# Shaping a minibinder for a fasciclin domain

The target, a fasciclin domain-containing protein from Pseudomonadota (possibly one domain of it): MIGGQAMLPDRDILENMTSSPMHSTLVAALKDSGVAAALKANGQFTIFAPTNAAMASGTQNKSTLARRMSYLIVPGKYDSQALLRLINEAGGDARLRTAEGGTLVARMNGPTNIVVMDEKGNTADIAIYDVRDKNGIIHVVDRALEPSGAARQVAAN

The starting binder, 66 residues long: LTDEEFRRFLELQDEYRRQFQEAFRRALASGSAADAREVEYQILQFRDFSEKVREFREARRAEAAR

Predicted starting complex, target first:
Amino acid sequence: MIGGQAMLPDRDILENMTSSPMHSTLVAALKDSGVAAALKANGQFTIFAPTNAAMASGTQNKSTLARRMSYLIVPGKYDSQALLRLINEAGGDARLRTAEGGTLVARMNGPTNIVVMDEKGNTADIAIYDVRDKNGIIHVVDRALEPSGAARQVAAN
Amino acid sequence: LTDEEFRRFLELQDEYRRQFQEAFRRALASGSAADAREVEYQILQFRDFSEKVREFREARRAEAAR
Repeated sequence: MIGGQAMLPDRDILENMTSSPMHSTLVAALKDSGVAAALKANGQFTIFAPTNAAMASGTQNKSTLARRMSYLIVPGKYDSQALLRLINEAGGDARLRTAEGGTLVARMNGPTNIVVMDEKGNTADIAIYDVRDKNGIIHVVDRALEPSGAARQVAAN
Repeated sequence: LTDEEFRRFLELQDEYRRQFQEAFRRALASGSAADAREVEYQILQFRDFSEKVREFREARRAEAAR
């Protein structure tokens, strides 16, 4: 029995985030951008979920919303143990490919503090990690994480 | 500032994390707006502390690279 806890391991990521009093902005953005549908697809996902306060200080441009939401999602199940193993194997900086196509870099900032760096130079702490879901993992982060601005892989045609 | 002081500093990060993770559990169980605000407050204080730790590490790396 999980006494009154709103986040349950047999619910998916989107259902659990909808129950969080700190993630209403993120849930709205995922729905408005259409990216929420990706979290309903088959497979396992890891989402780096900024709090409402973290979202408020990030970029507000609606034209990039879908890209920014997709950047928070890494295909696969990367709980804290997997992240620590990857950081150790990489010699300090583990690279994670996001659903947007860009890279997040995970590293240690102290013995138990995992931070994640985005392509704009922002560094977020994982404040609450290993929220287990039916289809993956939620890591709560204290900053919005954003892909490179206009710089993408290939020029738009 | 000594290596021991720096390690002590890092240990405080872990203590803060345990405190706000406990506050988060209370906020989920209670559903109260006040508990949710407490969690956000504690996360922000941890972020400010964590930034100081990162700045300190970066400064030491820059000195060592000279």

The site consists largely of loops. Binder helices 1 and 2 cover a nonpolar patch around target P21, M22, A127 and I128, and reach polar target residues N109, N113, D125, D142 and R143. All structures and binding outcomes here are computed, not measured.

Each candidate is made from, and compared with, the best design so far, called the incumbent. Residues belong to the binder unless marked as the target's.

## Candidate 1

How do Q to E at position 13, L to F at 28 and R to P at 61 affect recognition of the target?

Predicted recognition looks essentially the same, so the incumbent stays. E13 adds hydrogen bonds to target T112 and N113, F28 settles against target S19 and S20, and P61 removes a positive charge near target R107. Lost packing at L10, D14 and F20 may offset these gains.

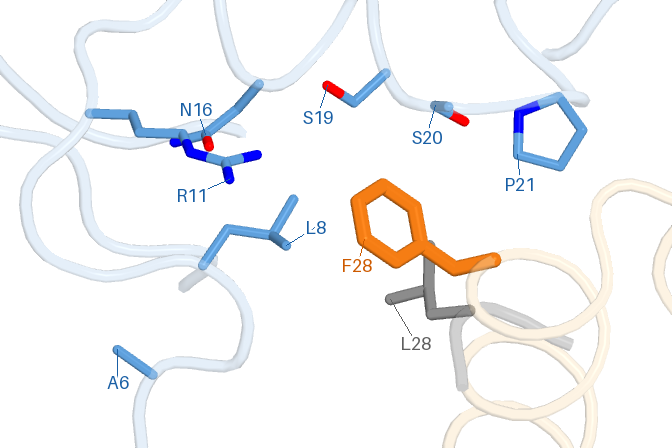
L to F at 28 near target S19 and S20, with the old side chain gray, the new one orange and target residues blue. Only one of the repeated predictions is pictured each time, with dashes for its possible hydrogen bonds; the text follows the consensus of the predictions, so the two can differ.

## Candidate 2

With V to A at position 39 and V to I at 53, does the binder hold on as well as before?

Yes, and it is predicted to hold far better, becoming the incumbent. Both changes lie in helix 2. A39 still touches target M22, while the longer I53 rests against target N109, which valine only grazed. F20 gains packing on target M22 and V140, and Q21 a hydrogen bond to the backbone of target A127. The smaller alanine may let the helices settle closer, though neither change is tested alone.

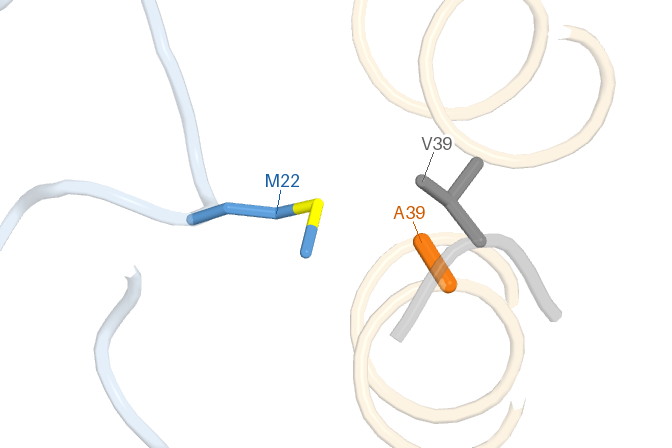
V to A at 39 beside target M22.

## Candidate 3

What does A to K at position 27 do to binding?

It sharply erodes predicted binding. A27, in helix 1, only brushes target P21, and with lysine no reliable bound arrangement emerges. A long, charged side chain may not fit beside this nonpolar loop.

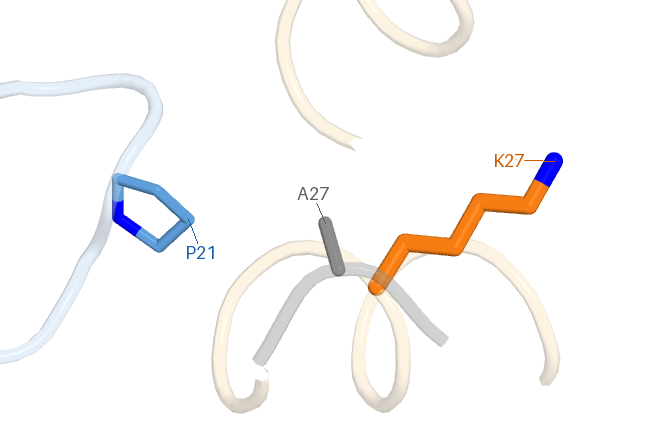
A to K at 27 near target P21, laid onto the earlier design's pose.

## Candidate 4

What's the verdict on D to V at position 14, A to N at 27 and L to I at 44?

Unfavourable, with weaker predicted binding. V14 stays as marginal as aspartate, and N27 presses on target P21. I44 loses leucine's contact with target A53, and E40 loses hydrogen bonds to target T51 and N52. Crowding at 27 or the branched shape at 44 could be responsible.

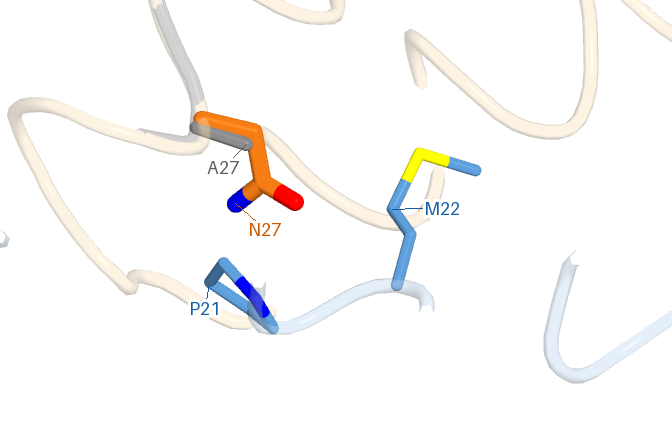
A to N at 27 beside target P21 and M22.

## Candidate 5

Are Q to F at position 21 and E to K at 40 an improvement or a regression?

A large predicted regression, with no dependable placement on the target. In the incumbent, Q21 hydrogen-bonds to the backbone of target A127, and E40 to target T51, N52 and A53. Phenylalanine cannot make such a bond and lysine reverses a charge, so either could be the cause.

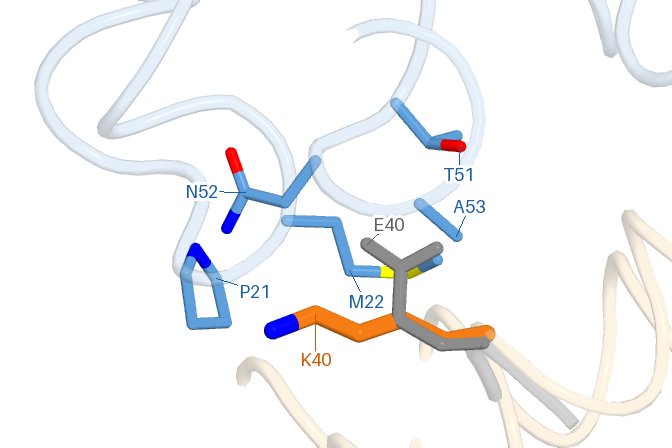
E to K at 40 near target T51, N52 and A53, laid onto the earlier design's pose.

## Candidate 6

How is recognition affected by E to A at position 40, I to M at 43 and I to L at 53?

Predicted recognition suffers. A40 keeps only the contact with target M22, giving up the stretch from target T51 to A53. M43 trades target A127 for T51, and L53 loses isoleucine's packing on target N109. Thinner contact along helix 2 is a plausible cause, but it cannot be pinned on one change.

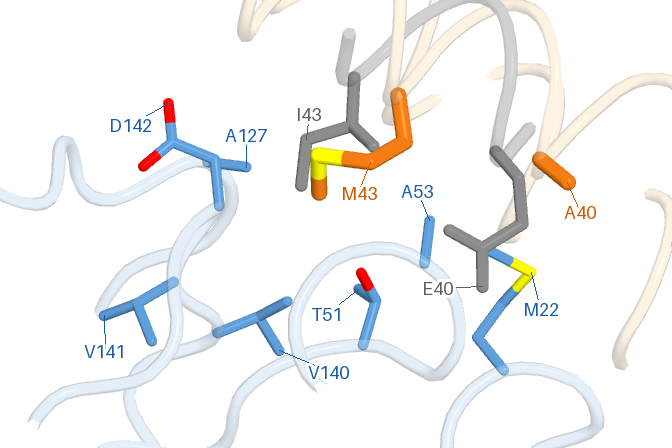
I to M at 43 and E to A at 40, with target M22, T51, A53, A127 and D142.

## Candidate 7

Does the binder hold on as well with F to I at position 46?

No, it is predicted to hold far less well. The F46 ring in helix 2 lies across target D125, I126 and A127, whereas isoleucine reaches only target D125. R17 also loses its hydrogen bond to the backbone of target I126. Being hydrophobic is apparently not enough here, and the flat ring's shape seems to matter.

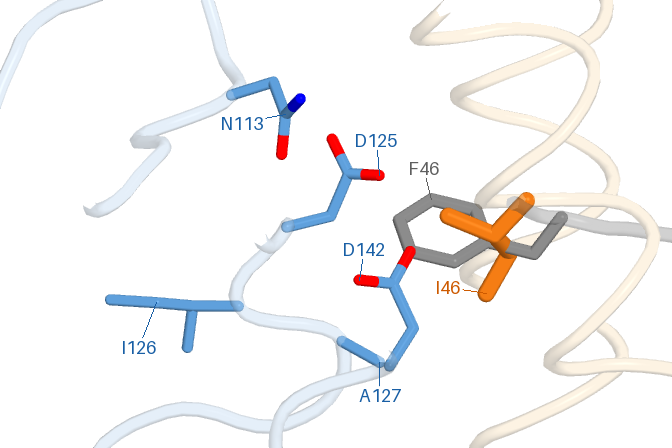
F to I at 46 beside target D125, I126 and A127.

## Candidate 8

How does S to R at position 50 alter binding?

It severely weakens predicted binding, leaving no trustworthy bound structure. The small S50 sits against target D125 and hydrogen-bonds to it. Arginine could in principle pair with that aspartate, but probably lacks the room.

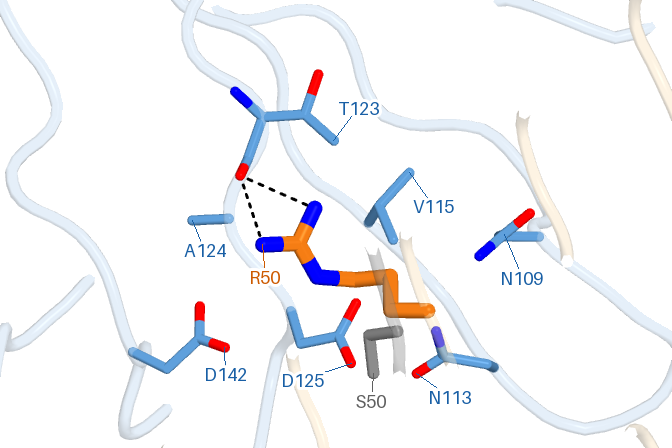
S to R at 50 among target N109, N113 and D125.

## Candidate 9

What's the verdict on L to Y at position 10, A to L at 29 and F to R at 46?

Unfavourable: predicted binding drops. Y10 extends leucine's contact from target P111 to G110, and L29 remains peripheral. R46 forms a salt bridge with target D125 and a hydrogen bond to target N113, but gives up the ring's packing. These polar bonds may be a poor exchange for that surface, though the other changes could contribute.

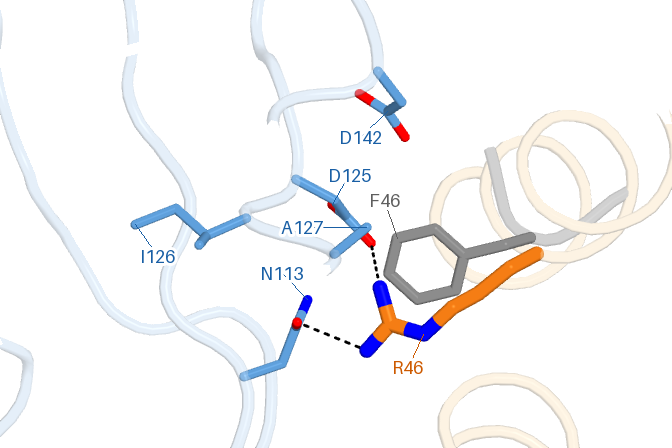
F to R at 46 with target N113, D125, I126 and A127.

## Candidate 10

Is A to I at position 36 a step forward or back?

A predicted step forward, giving a new incumbent. Alanine, early in helix 2, hardly reaches target P21 and M22, whereas isoleucine packs against the proline ring, plausibly filling a nonpolar gap. L28 gains contact with target Q5, and R57 a hydrogen bond to target N109. E40 loses its bonds to target T51 and N52, suggesting those are dispensable.

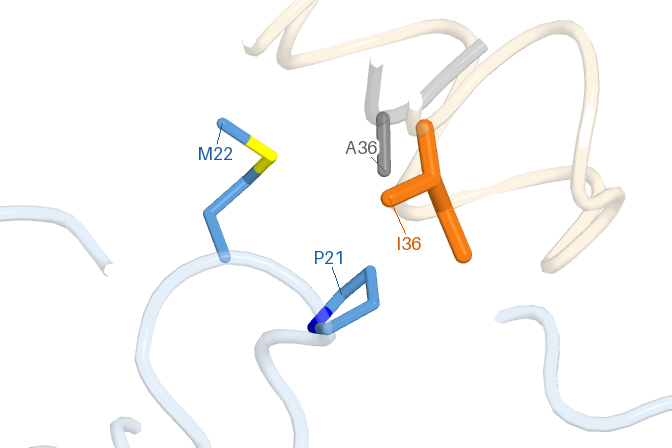
A to I at 36 beside target P21 and M22.

## Candidate 11

What effect do G to S at position 31 and F to W at 46 have on recognition?

Predicted recognition suffers greatly. W46 touches the same target residues as phenylalanine, so its contacts do not explain the drop. Position 31, in the loop between the helices, hardly meets the target either way, but nearby L28 loses its hold on target Q5. The larger ring may fit poorly, or the loop may need glycine's flexibility.

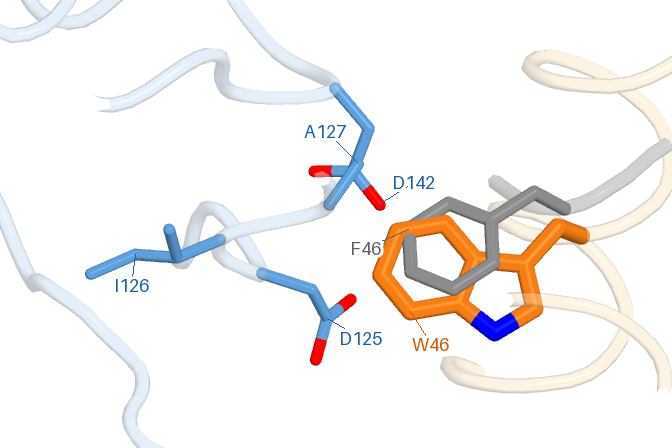
F to W at 46 against target D125, I126, A127 and D142.

## Candidate 12

Does the binder keep its grip with A to L at position 27?

No, the predicted grip is far weaker. Leucine packs on target P21 and M22, more than alanine manages, yet L28, L44 and F46 lose contacts with target Q5, A53 and D142 respectively. With lysine and asparagine also appearing in poorer candidates, bulk at 27 seems to push the binder out of position.

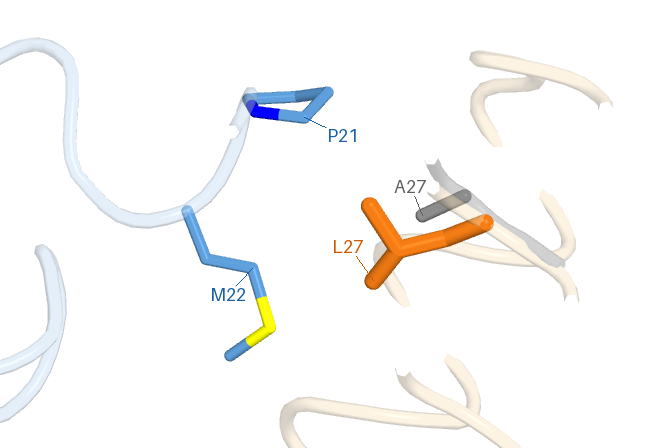
A to L at 27 beside target P21 and M22.

## Candidate 13

How do F to Y at position 6, E to D at 40 and R to K at 57 alter binding?

They boost predicted binding, and this candidate becomes the incumbent. Tyrosine's hydroxyl lets position 6 hydrogen-bond to target N109, which phenylalanine only skimmed, and K57 keeps arginine's bond to that residue. The shorter D40 contacts target A53 instead of M22, while A27 and I36 now pack on target M22. Both the new bond and this rearrangement may help, but their shares cannot be separated.

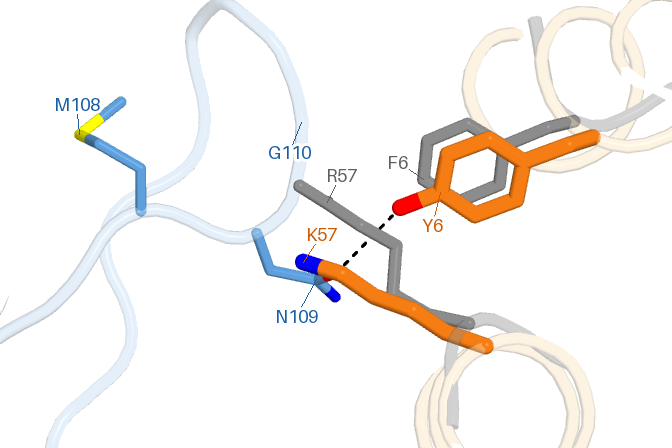
R to K at 57 and F to Y at 6 around target N109.

## Candidate 14

What's the verdict on R to D at position 17?

Strongly unfavourable for predicted binding. R17 reaches from helix 1 to hydrogen-bond with target N113 and the backbone of target I126, and lies against target A127. Aspartate loses the bonds and scarcely touches that alanine, while Y6, Q13 and Q21 lose hydrogen bonds too. Arginine's reach and donor groups probably anchor this helix.

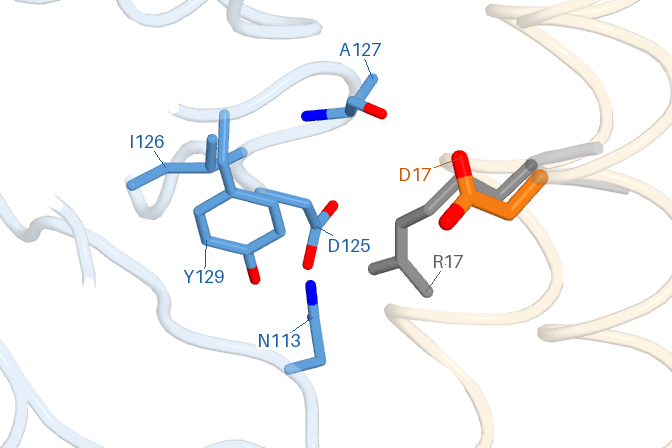
R to D at 17 near target N113, I126 and A127.

## Candidate 15

Do L to V at position 10 and Q to K at 21 make an improvement or a regression?

A predicted regression. V10 packs on target P111, where leucine loosely bordered the whole loop. K21 swaps glutamine's bond to the backbone of target A127 for contact with target I128. Y6 and Q13 lose their bonds to target N109 and D125, hinting that helix 1 shifts.

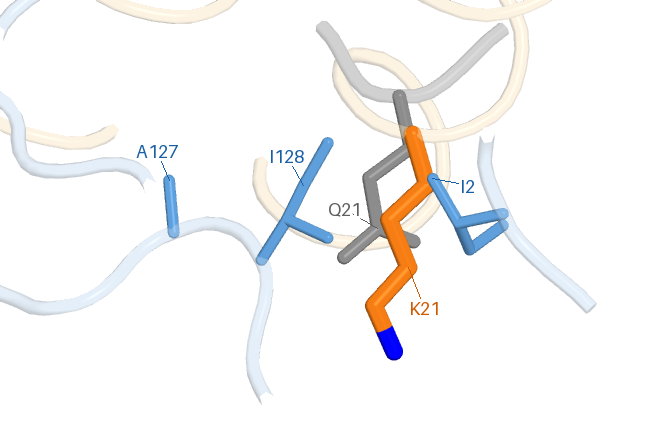
Q to K at 21 near target A127 and I128.

## Candidate 16

How does recognition respond to L to V at position 10 and L to I at 28?

Predicted recognition declines. I28 keeps target S20 but exchanges target M22 for M7. V10 again sits on target P111, and Y6 again loses its bond to target N109. The repetition casts suspicion on valine, whose branching near the backbone suits helices less well than leucine's shape.

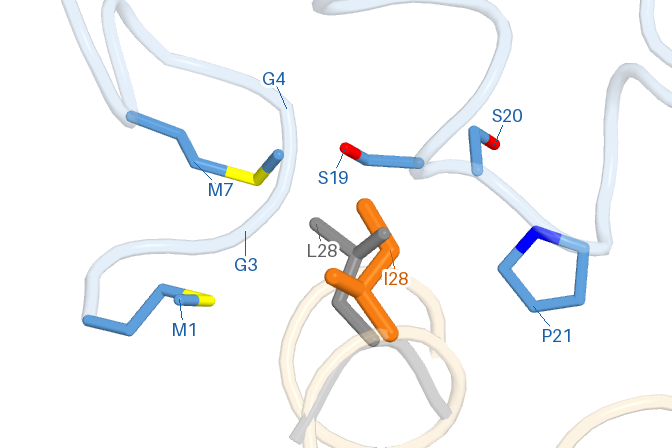
L to I at 28 near target M7 and S20.

## Candidate 17

Does the binder hold on as well with Q to K at position 21 and R to A at 61?

Yes, about as well in the prediction, and the incumbent stays. K21 again trades the backbone bond for packing on target I128, and neither residue at 61 has a lasting target contact. This points further toward V10 as the liability in candidate 15.

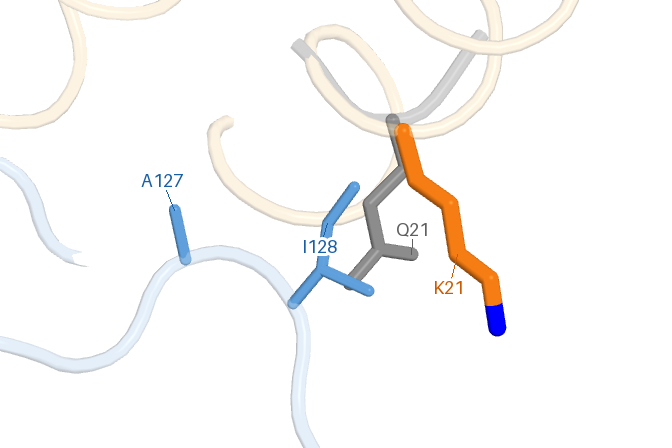
Q to K at 21 beside target A127 and I128.

## Candidate 18

What do Q to K at position 21 and A to Q at 33 do to binding?

They leave predicted binding much as it is, so neither is kept. Position 33 stays clear of the target, while K21 lies against target I2 and I128. Lysine's long carbon chain may make up for glutamine's lost hydrogen bond.

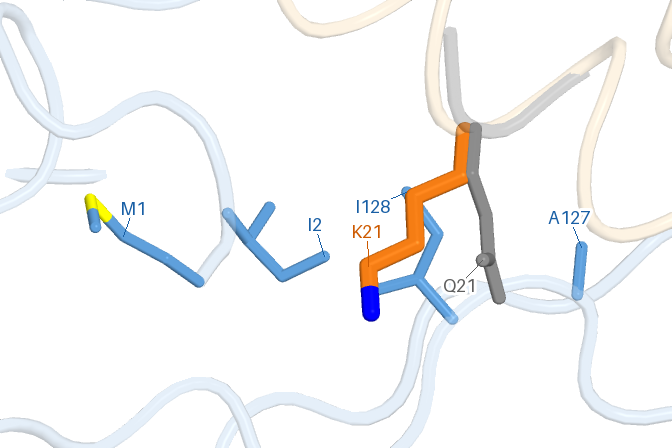
Q to K at 21 with target I2, A127 and I128.

## Candidate 19

What's the verdict on L to I at position 10, R to K at 17 and A to H at 39?

Very unfavourable, with much weaker predicted binding. Like valine, I10 packs on target P111 while Y6 loses its bond. K17 keeps the bond to target N113 but loses target I126 and A127. H39 adds contact with target T51 but brings bulk beside target M22. Any of these could contribute.

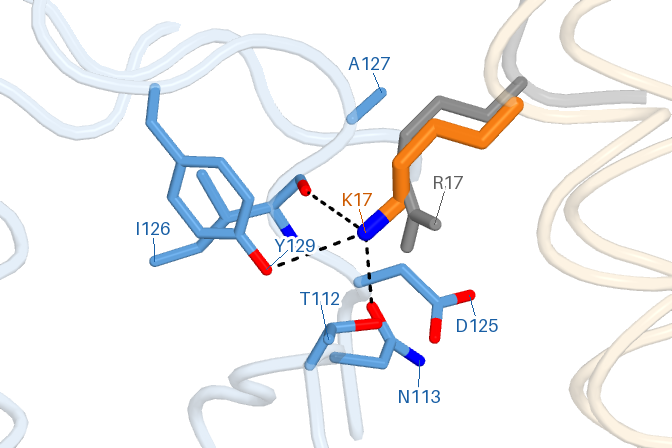
R to K at 17 near target N113, I126 and A127.

## The best design

Candidate 13 is the best overall, predicted to bind far better than the start and with a confidently modelled interface. It carries A39 and I53 from candidate 2, I36 from candidate 10, and its own Y6, D40 and K57.

Its sequence: LTDEEYRRFLELQDEYRRQFQEAFRRALASGSAADIREADYQILQFRDFSEKIREFKEARRAEAAR

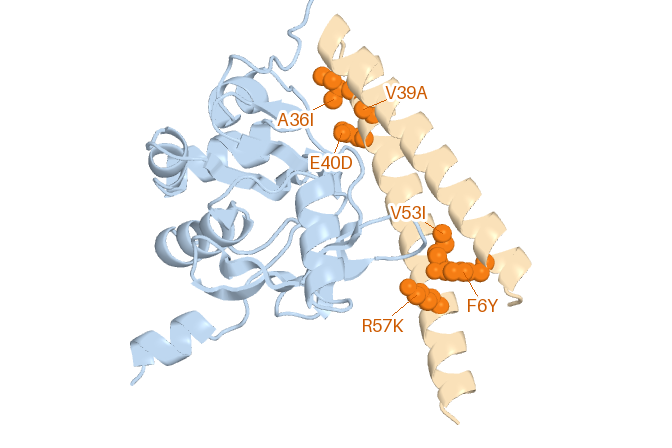
The final complex, with the target pale blue, the binder pale orange and side chains that differ from the start as orange spheres.

## What this target wants

The predictions favour closely fitted nonpolar side chains around target P21, M22 and I128: rings at 20 and 24, isoleucine at 36, and small alanines at 27 and 39. Across target D125 to A127 they favour phenylalanine at 46, with a small serine at 50.

On the polar side, arginine at 17 has the clearest support, bonding to target N113 and I126. The best model also has Q13 bonding to target N113 and D125, Y6 and K57 to target N109, and R47 to the target backbone. E51 and R54 form salt bridges with target R143 and D125, though 47, 51 and 54 are never varied. Position 21 accepts glutamine or lysine, and 33 and 61 appear tolerant.

The predictions argue against bulk at 27 or 50, replacing F46 and putting an acid at 17. Less certainly, they disfavour valine or isoleucine at 10 and removing the acid at 40. An added contact is a poor guide on its own, since neighbouring residues can lose theirs in exchange.